# Editing an antibody against a bacterial ubiquinol-cytochrome c reductase iron-sulfur subunit

Target sequence: MHSVTFLQDQQVYIVRLPEGFYAVSAVCTHLGCITQWKPDADMIACPCHGSKFHPDGTKIEGPAPRPLPHFAISLTADGELLVDKLQIIKASQVLKA

Starting antibody Fv, numbered sequentially along each chain (H: marks heavy residues, L: light, and target residues have no prefix): VH: EVQLLESGGGLVQPGGSLRLSCAASGFTLNYFYMSWVRQAPGKGLEWVSAITPDGDETYYADSVKGRFTISRDNSKNTLYLQMNSLRAEDTAVYYCAKHSRKNSYWGQGTLVTVSS VL: DIQMTQSPSSLSASVGDRVTITCRASQSVIDDLNWYQQKPGKAPKLLIYAAKNLQSGVPSRFSGSGSGTDFTLTISSLQPEDFATYYCQQIYDYKSLTFGQGTKVEIK

Every structure and every effect on binding described here comes from computation, not experiment.

## Step 1

Q: H:Y31, in CDR-H1, makes a backbone-to-backbone hydrogen bond with target I88. Does H:Y31L improve the predicted fit at the interface?

A: No, predicted binding worsens, and the starting design remains the working design. The complex cannot be modelled reliably. Leucine has the same backbone groups, so the tyrosine side chain may help position the loop.

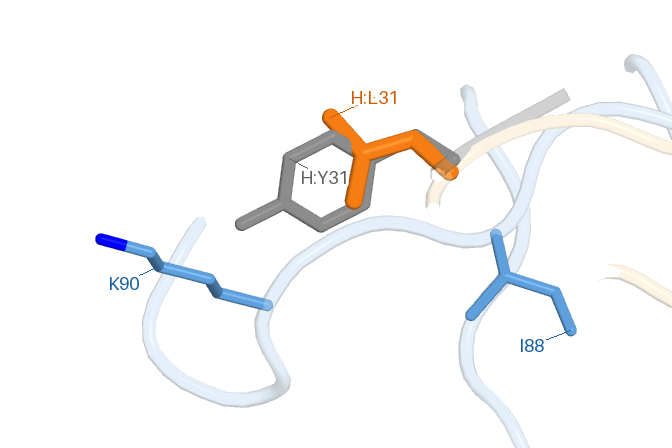
H:Y31L beside target I88 and K90, with the old side chain gray, the new one orange and target residues blue. Throughout, dashed lines are the polar contacts of just the one model drawn; the text counts only contacts that most of the models share.

## Step 2

Q: Consider H:R101Y in CDR-H3. The arginine rests against target L82 and D84, hydrogen-bonds to the V83 backbone, and bonds to D84 through its own backbone. Does the edit raise, lower or preserve predicted binding?

A: It roughly preserves it and is not kept. Tyrosine touches all three residues and retains the D84 bond but loses the V83 bond. Elsewhere, H:D54 gains a salt bridge with target R66. Arginine's charge appears dispensable.

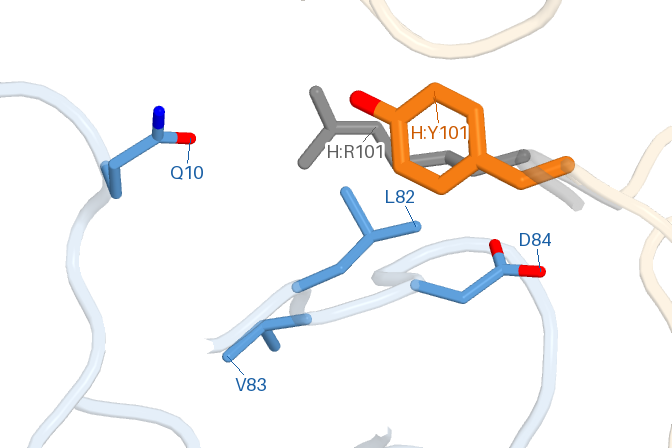
H:R101Y with target L82, V83 and D84.

## Step 3

Q: H:S100 hydrogen-bonds to target D84, while L:Y92, in CDR-L3, only grazes target D9. Do H:S100V and L:Y92R together make a better predicted binder?

A: No, a worse one, and both are dropped. No dependable binding arrangement emerges. Valine lacks the hydroxyl that suits an aspartate partner, but this step cannot separate the two edits.

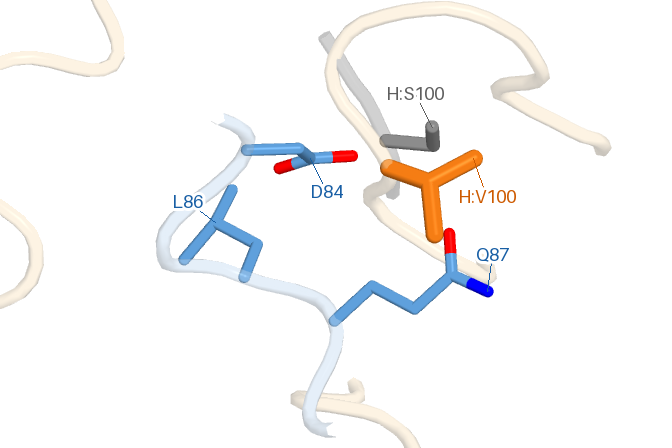
H:S100V with target D84, L86 and Q87.

## Step 4

Q: L:N53, in CDR-L2, lies against target T76. Does L:N53P improve modelled complementarity?

A: No, predicted binding worsens, and asparagine stays. The model finds no convincing placement on the target. Proline restricts the backbone and removes its amide hydrogen, which may distort this loop.

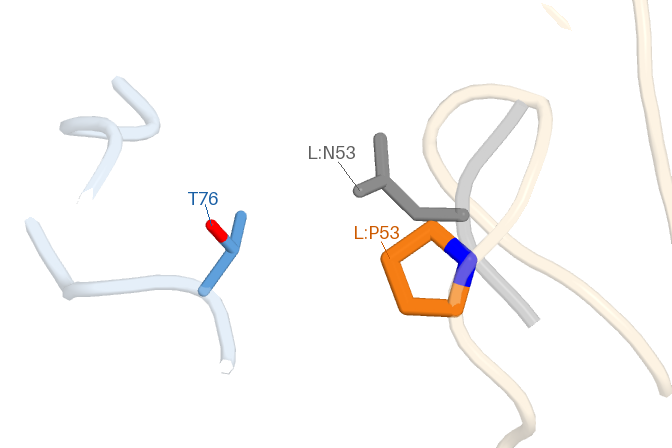
L:N53P beside target T76.

## Step 5

Q: Consider H:R101E with L:Y92F. The arginine contacts target L82, V83 and D84, and the tyrosine skims D9. Does the pair raise, lower or preserve predicted binding?

A: It leaves it about level, so neither is kept. Phenylalanine settles against D9. Glutamate loses the V83 bond but retains the L82 and D84 contacts, including its backbone bond, and the H:D54 salt bridge to R66 reappears. Tolerance of a charge reversal suggests that this backbone bond matters more than charge, though the edits could offset each other.

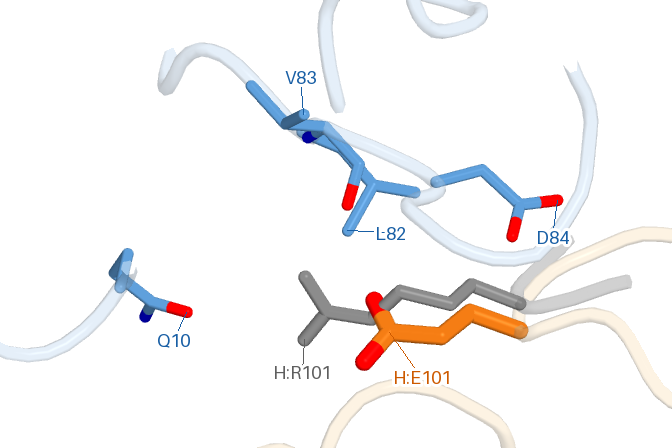
H:R101E with target L82, V83 and D84.

## Step 6

Q: H:D54, in CDR-H2, has no lasting target contact, and L:N53 touches T76. Do H:D54Y and L:N53Y make a better predicted binder?

A: Yes, they do, and both enter the working design. H:Y54 and H:Y31 now lie against target I88. L:Y53 covers T76 and D78 and hydrogen-bonds to D78. The H:S100 bond to D84 and the L:K52 salt bridge to E80 disappear. The larger rings probably reach surface that the short side chains missed, but neither edit can take sole credit.

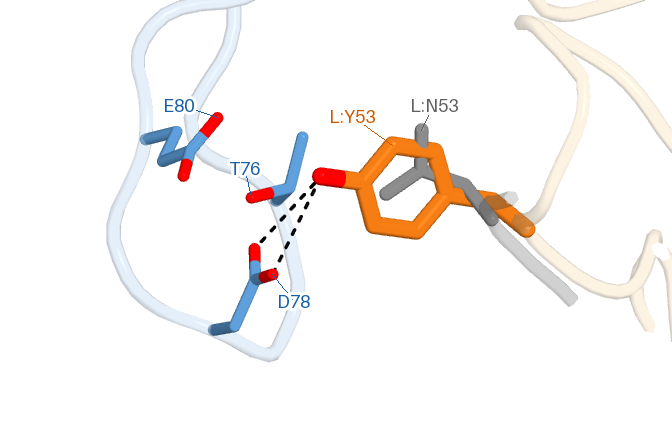
L:N53Y with target T76, D78 and E80.

## Step 7

Q: L:Y92 still only brushes target D9. Does L:Y92R alone improve the predicted fit?

A: No, predicted binding is essentially unchanged, and tyrosine stays. Arginine hydrogen-bonds to the D9 backbone without forming a salt bridge. Its neutrality points to H:S100V as the likelier problem in step 3, although the working design has since changed.

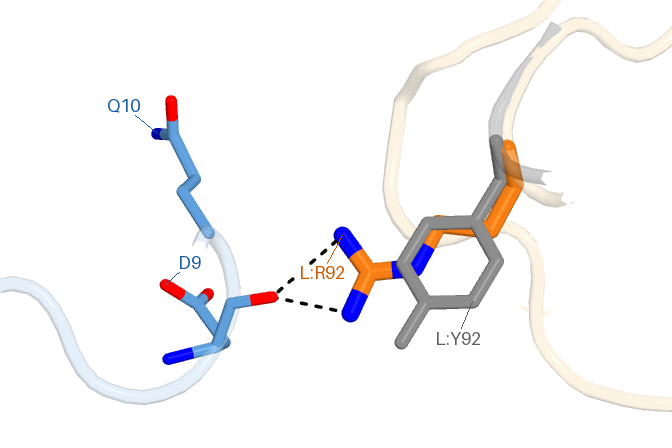
L:Y92R with target D9 and Q10.

## Step 8

Q: Consider L:Y53S with L:Y92T. L:Y53 covers target T76 and D78 and bonds to D78, while L:Y92 grazes D9. Does the pair raise, lower or preserve predicted binding?

A: It lowers it, and both are discarded. Neither small residue holds a contact, and L:K52 loses its salt bridge to D78. Serine offers a hydroxyl but apparently lacks tyrosine's reach. That makes L:Y53S the more plausible cause, though it is not tested alone.

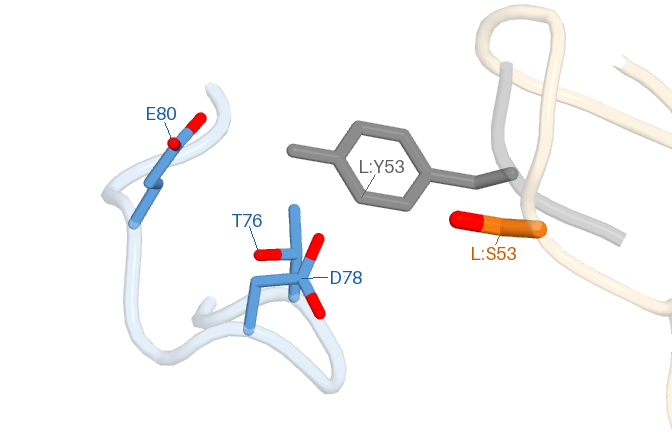
L:Y53S with target T76, D78 and E80.

## Step 9

Q: H:K102, in CDR-H3, leans against target L82. Does H:K102F make a better predicted binder?

A: No, it is about the same, and lysine stays. Phenylalanine spreads across target A72, I73, S74, L82 and D84. H:S100 regains its D84 bond, and L:Y53 reaches L82. The contacts do not explain why this broader coverage brings no gain.

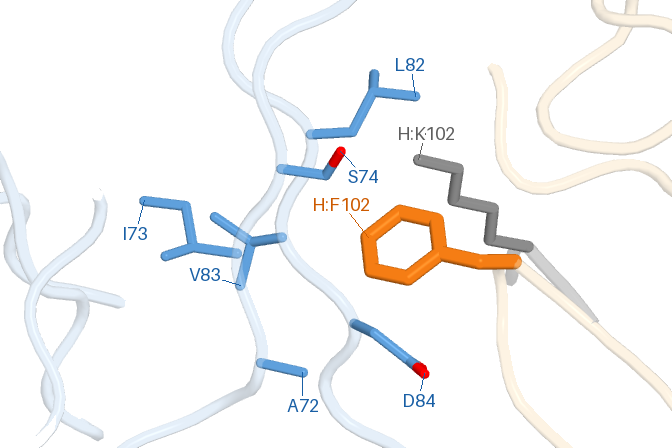
H:K102F with target A72, I73, S74, L82 and D84.

## Step 10

Q: L:Y92 has only its glancing contact with target D9. Does L:Y92M improve modelled complementarity?

A: No, predicted binding holds about steady, and the edit is dropped. Methionine skims D9 and K85, while L:Y53 adds a hydrogen bond to T76. L:92 seems to be a peripheral position that accepts quite different side chains.

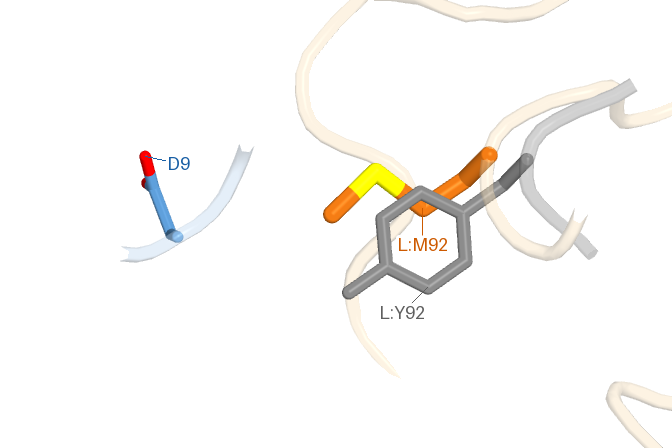
L:Y92M beside target D9.

## Step 11

Q: Consider H:R101N. The arginine touches target L82 and D84, bonds to the V83 backbone, and bonds to D84 through its own backbone. Does the edit raise, lower or preserve predicted binding?

A: It raises it and joins the working design. Asparagine keeps the D84 contact and backbone bond but shows neither of the others here, so added contacts cannot explain the gain. A compact amide may fit this spot at less cost than the larger arginine, tyrosine or glutamate.

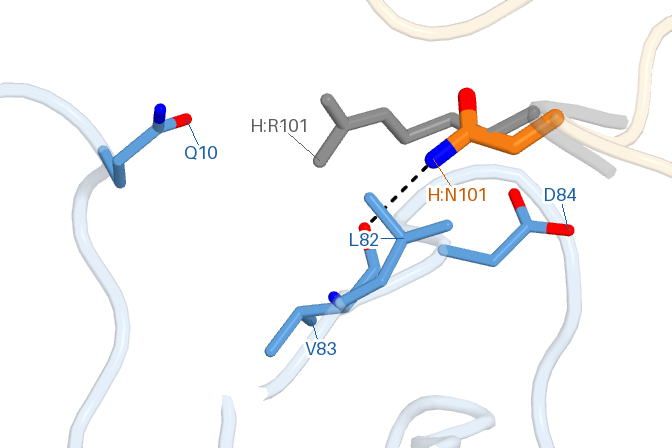
H:R101N with target L82, V83 and D84.

## Step 12

Q: H:G55, in CDR-H2, has no persistent contact with the target. Does H:G55N make a better predicted binder?

A: Yes, it does, and it is carried forward. Asparagine hydrogen-bonds to target R66, whose guanidinium is a natural donor for an amide oxygen. Neighboring H:Y54 gains a bond to the P67 backbone and a contact with P69. The benefit may come both from the new side chain and from a better seated loop.

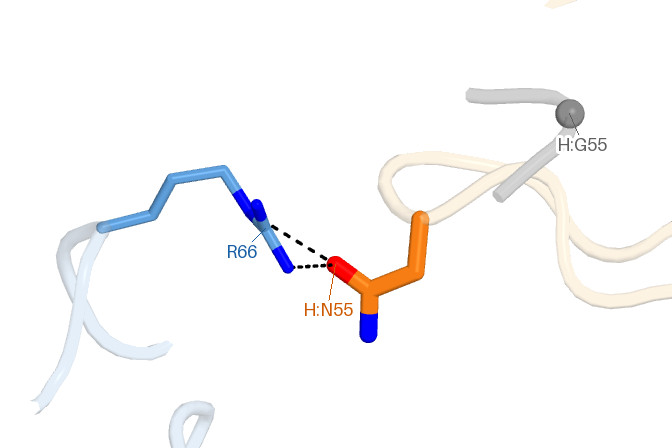
H:G55N beside target R66, with the old binder superimposed on the new pose.

## Step 13

Q: H:F32, in CDR-H1, rests against target Q87, and L:Y53 engages T76 and D78. Do H:F32Y and L:Y53T improve the predicted fit?

A: No, predicted binding worsens sharply, and both are rejected. H:Y32 keeps the Q87 contact and adds a hydrogen bond to it. L:T53 loses hold of the target, and the L:K52 salt bridge to D78 vanishes. This echoes step 8 and suggests that the L:Y53 ring supports the neighboring charge pair, although H:F32Y could share the blame.

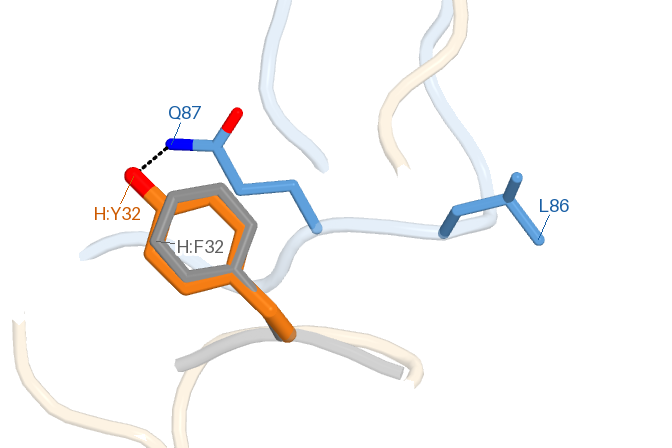
H:F32Y with target L86 and Q87.

## Step 14

Q: Consider the reversal H:N101R. In the working design, asparagine now bonds to the target V83 backbone as well as touching D84 and bonding to it through its own backbone. Does the edit raise, lower or preserve predicted binding?

A: It lowers it, so asparagine stays. Arginine keeps those interactions, and both it and H:K102 gain contact with L82, while L:Y53 no longer lies against D78. As in step 11, the smaller residue is preferred, perhaps because it leaves the rest of the interface better seated.

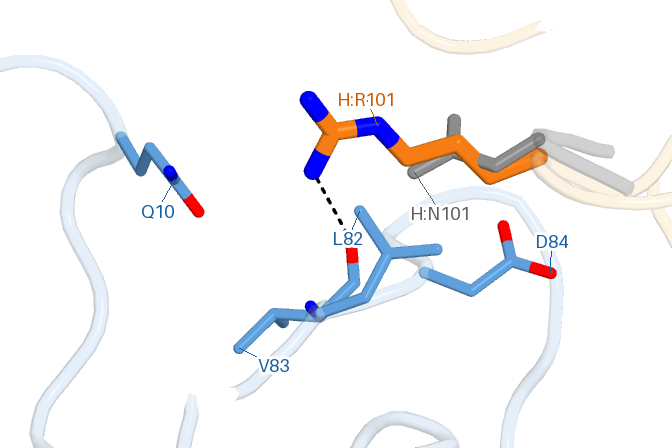
H:N101R with target L82, V83 and D84.

## Step 15

Q: H:Y31 lies against target I88 and shares a backbone hydrogen bond with it, while H:K102 now only brushes S74 and D84. Do H:Y31F and H:K102R make a better predicted binder?

A: No, a worse one, and neither is kept. Phenylalanine retains both I88 interactions, and arginine meets S74 and bonds to the L75 backbone. These contacts do not account for the decline, and either edit could be responsible.

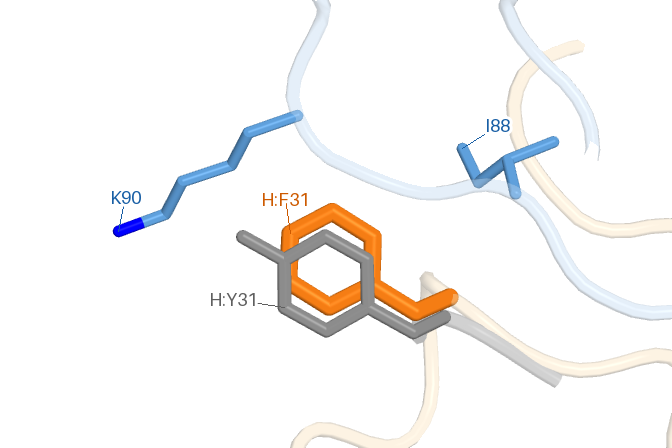
H:Y31F with target I88 and K90.

## Step 16

Q: H:Y54 touches target R66, P69 and I88 and hydrogen-bonds to the P67 backbone. Does H:Y54T improve modelled complementarity?

A: No, predicted binding worsens, and the edit is discarded. Threonine still meets P69 and I88 but loses R66 and the P67 bond. It is probably too small to cover this patch as a ring does.

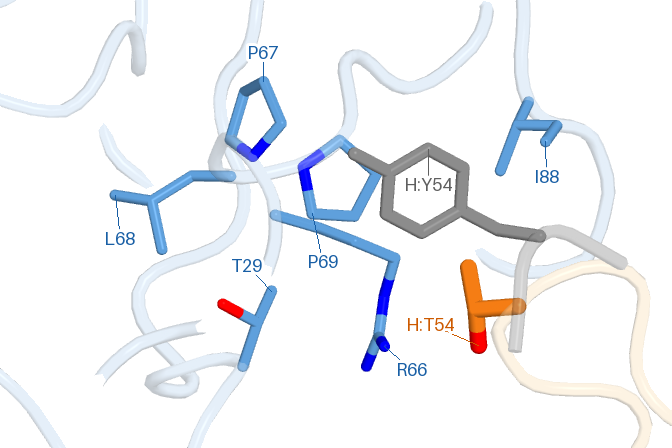
H:Y54T with target R66, P67, P69 and I88.

## Step 17

Q: Consider H:Y54W, replacing that same tyrosine with its contacts to target R66, P67, P69 and I88. Does it raise, lower or preserve predicted binding?

A: It raises it and enters the working design. Tryptophan gives up R66 and the P67 bond, keeps P69 and I88, and reaches F71. Elsewhere, L:I30 gains contact with target Q10. Threonine also loses the P67 bond yet fares worse, so broad coverage of the nonpolar patch probably matters more than that bond.

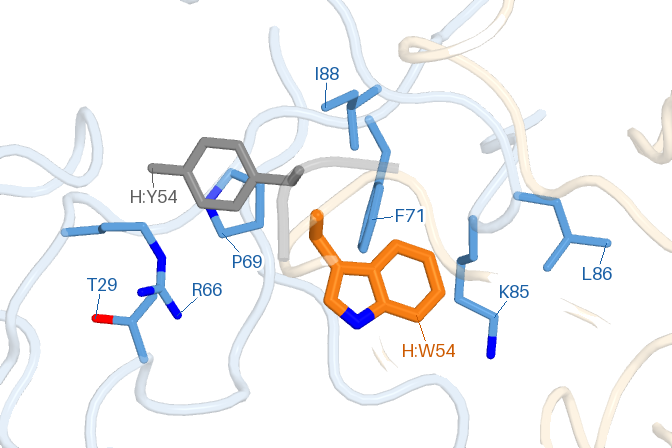
H:Y54W with target R66, P69, F71 and I88.

## The final design

The best design overall comes from step 17 and carries H:D54W, H:G55N, H:R101N and L:N53Y. Its predicted binding is far better than that of the starting design, and its interface is modelled with confidence.

Final sequence: VH: EVQLLESGGGLVQPGGSLRLSCAASGFTLNYFYMSWVRQAPGKGLEWVSAITPWNDETYYADSVKGRFTISRDNSKNTLYLQMNSLRAEDTAVYYCAKHSNKNSYWGQGTLVTVSS VL: DIQMTQSPSSLSASVGDRVTITCRASQSVIDDLNWYQQKPGKAPKLLIYAAKYLQSGVPSRFSGSGSGTDFTLTISSLQPEDFATYYCQQIYDYKSLTFGQGTKVEIK

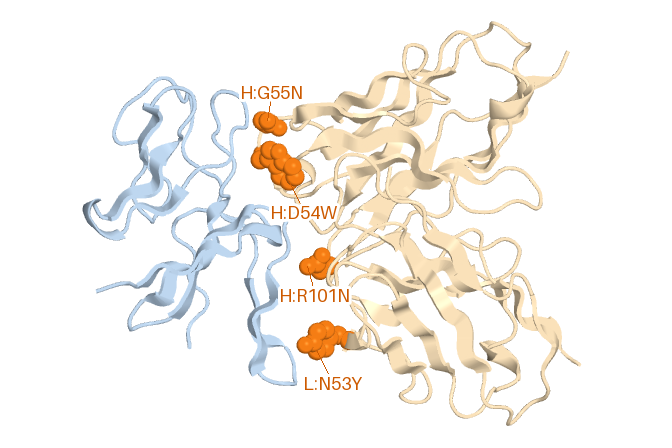
The whole final complex, with the target pale blue, the binder pale orange and the side chains that differ from the start as orange spheres.

## What the target wants

The predictions favor a large aromatic at H:54, with tryptophan the best of those tried, covering target P69, F71 and I88. Asparagine is preferred to glycine at H:55, although its R66 bond is not among the final contacts. At H:101 they favor asparagine, a compact neutral residue that hydrogen-bonds along target V83 and D84, beside the H:S100 bond to D84. At L:53 they favor tyrosine, which covers and bonds to T76 and D78 next to the L:K52 salt bridge with D78.

Several starting contacts persist. H:Y31 and H:Y33 pair their backbones with target I88 and L86, while H:F32 meets Q87. Nonpolar contacts run from H:P53 to I88, from H:Y33 and L:I91 to L86, and from L:Y49 to L82, and L:I30 touches D9. Most of these positions are never varied, so their best side chains remain unknown.

The predictions disfavor leucine at H:31, threonine at H:54, a return to arginine at H:101 and proline at L:53. Serine or threonine at L:53 and valine at H:100 also look unfavorable, though each appears only in a paired edit. Single edits at L:92 and H:102 add contacts without a predicted gain, so a new contact alone is not enough reason to keep an edit.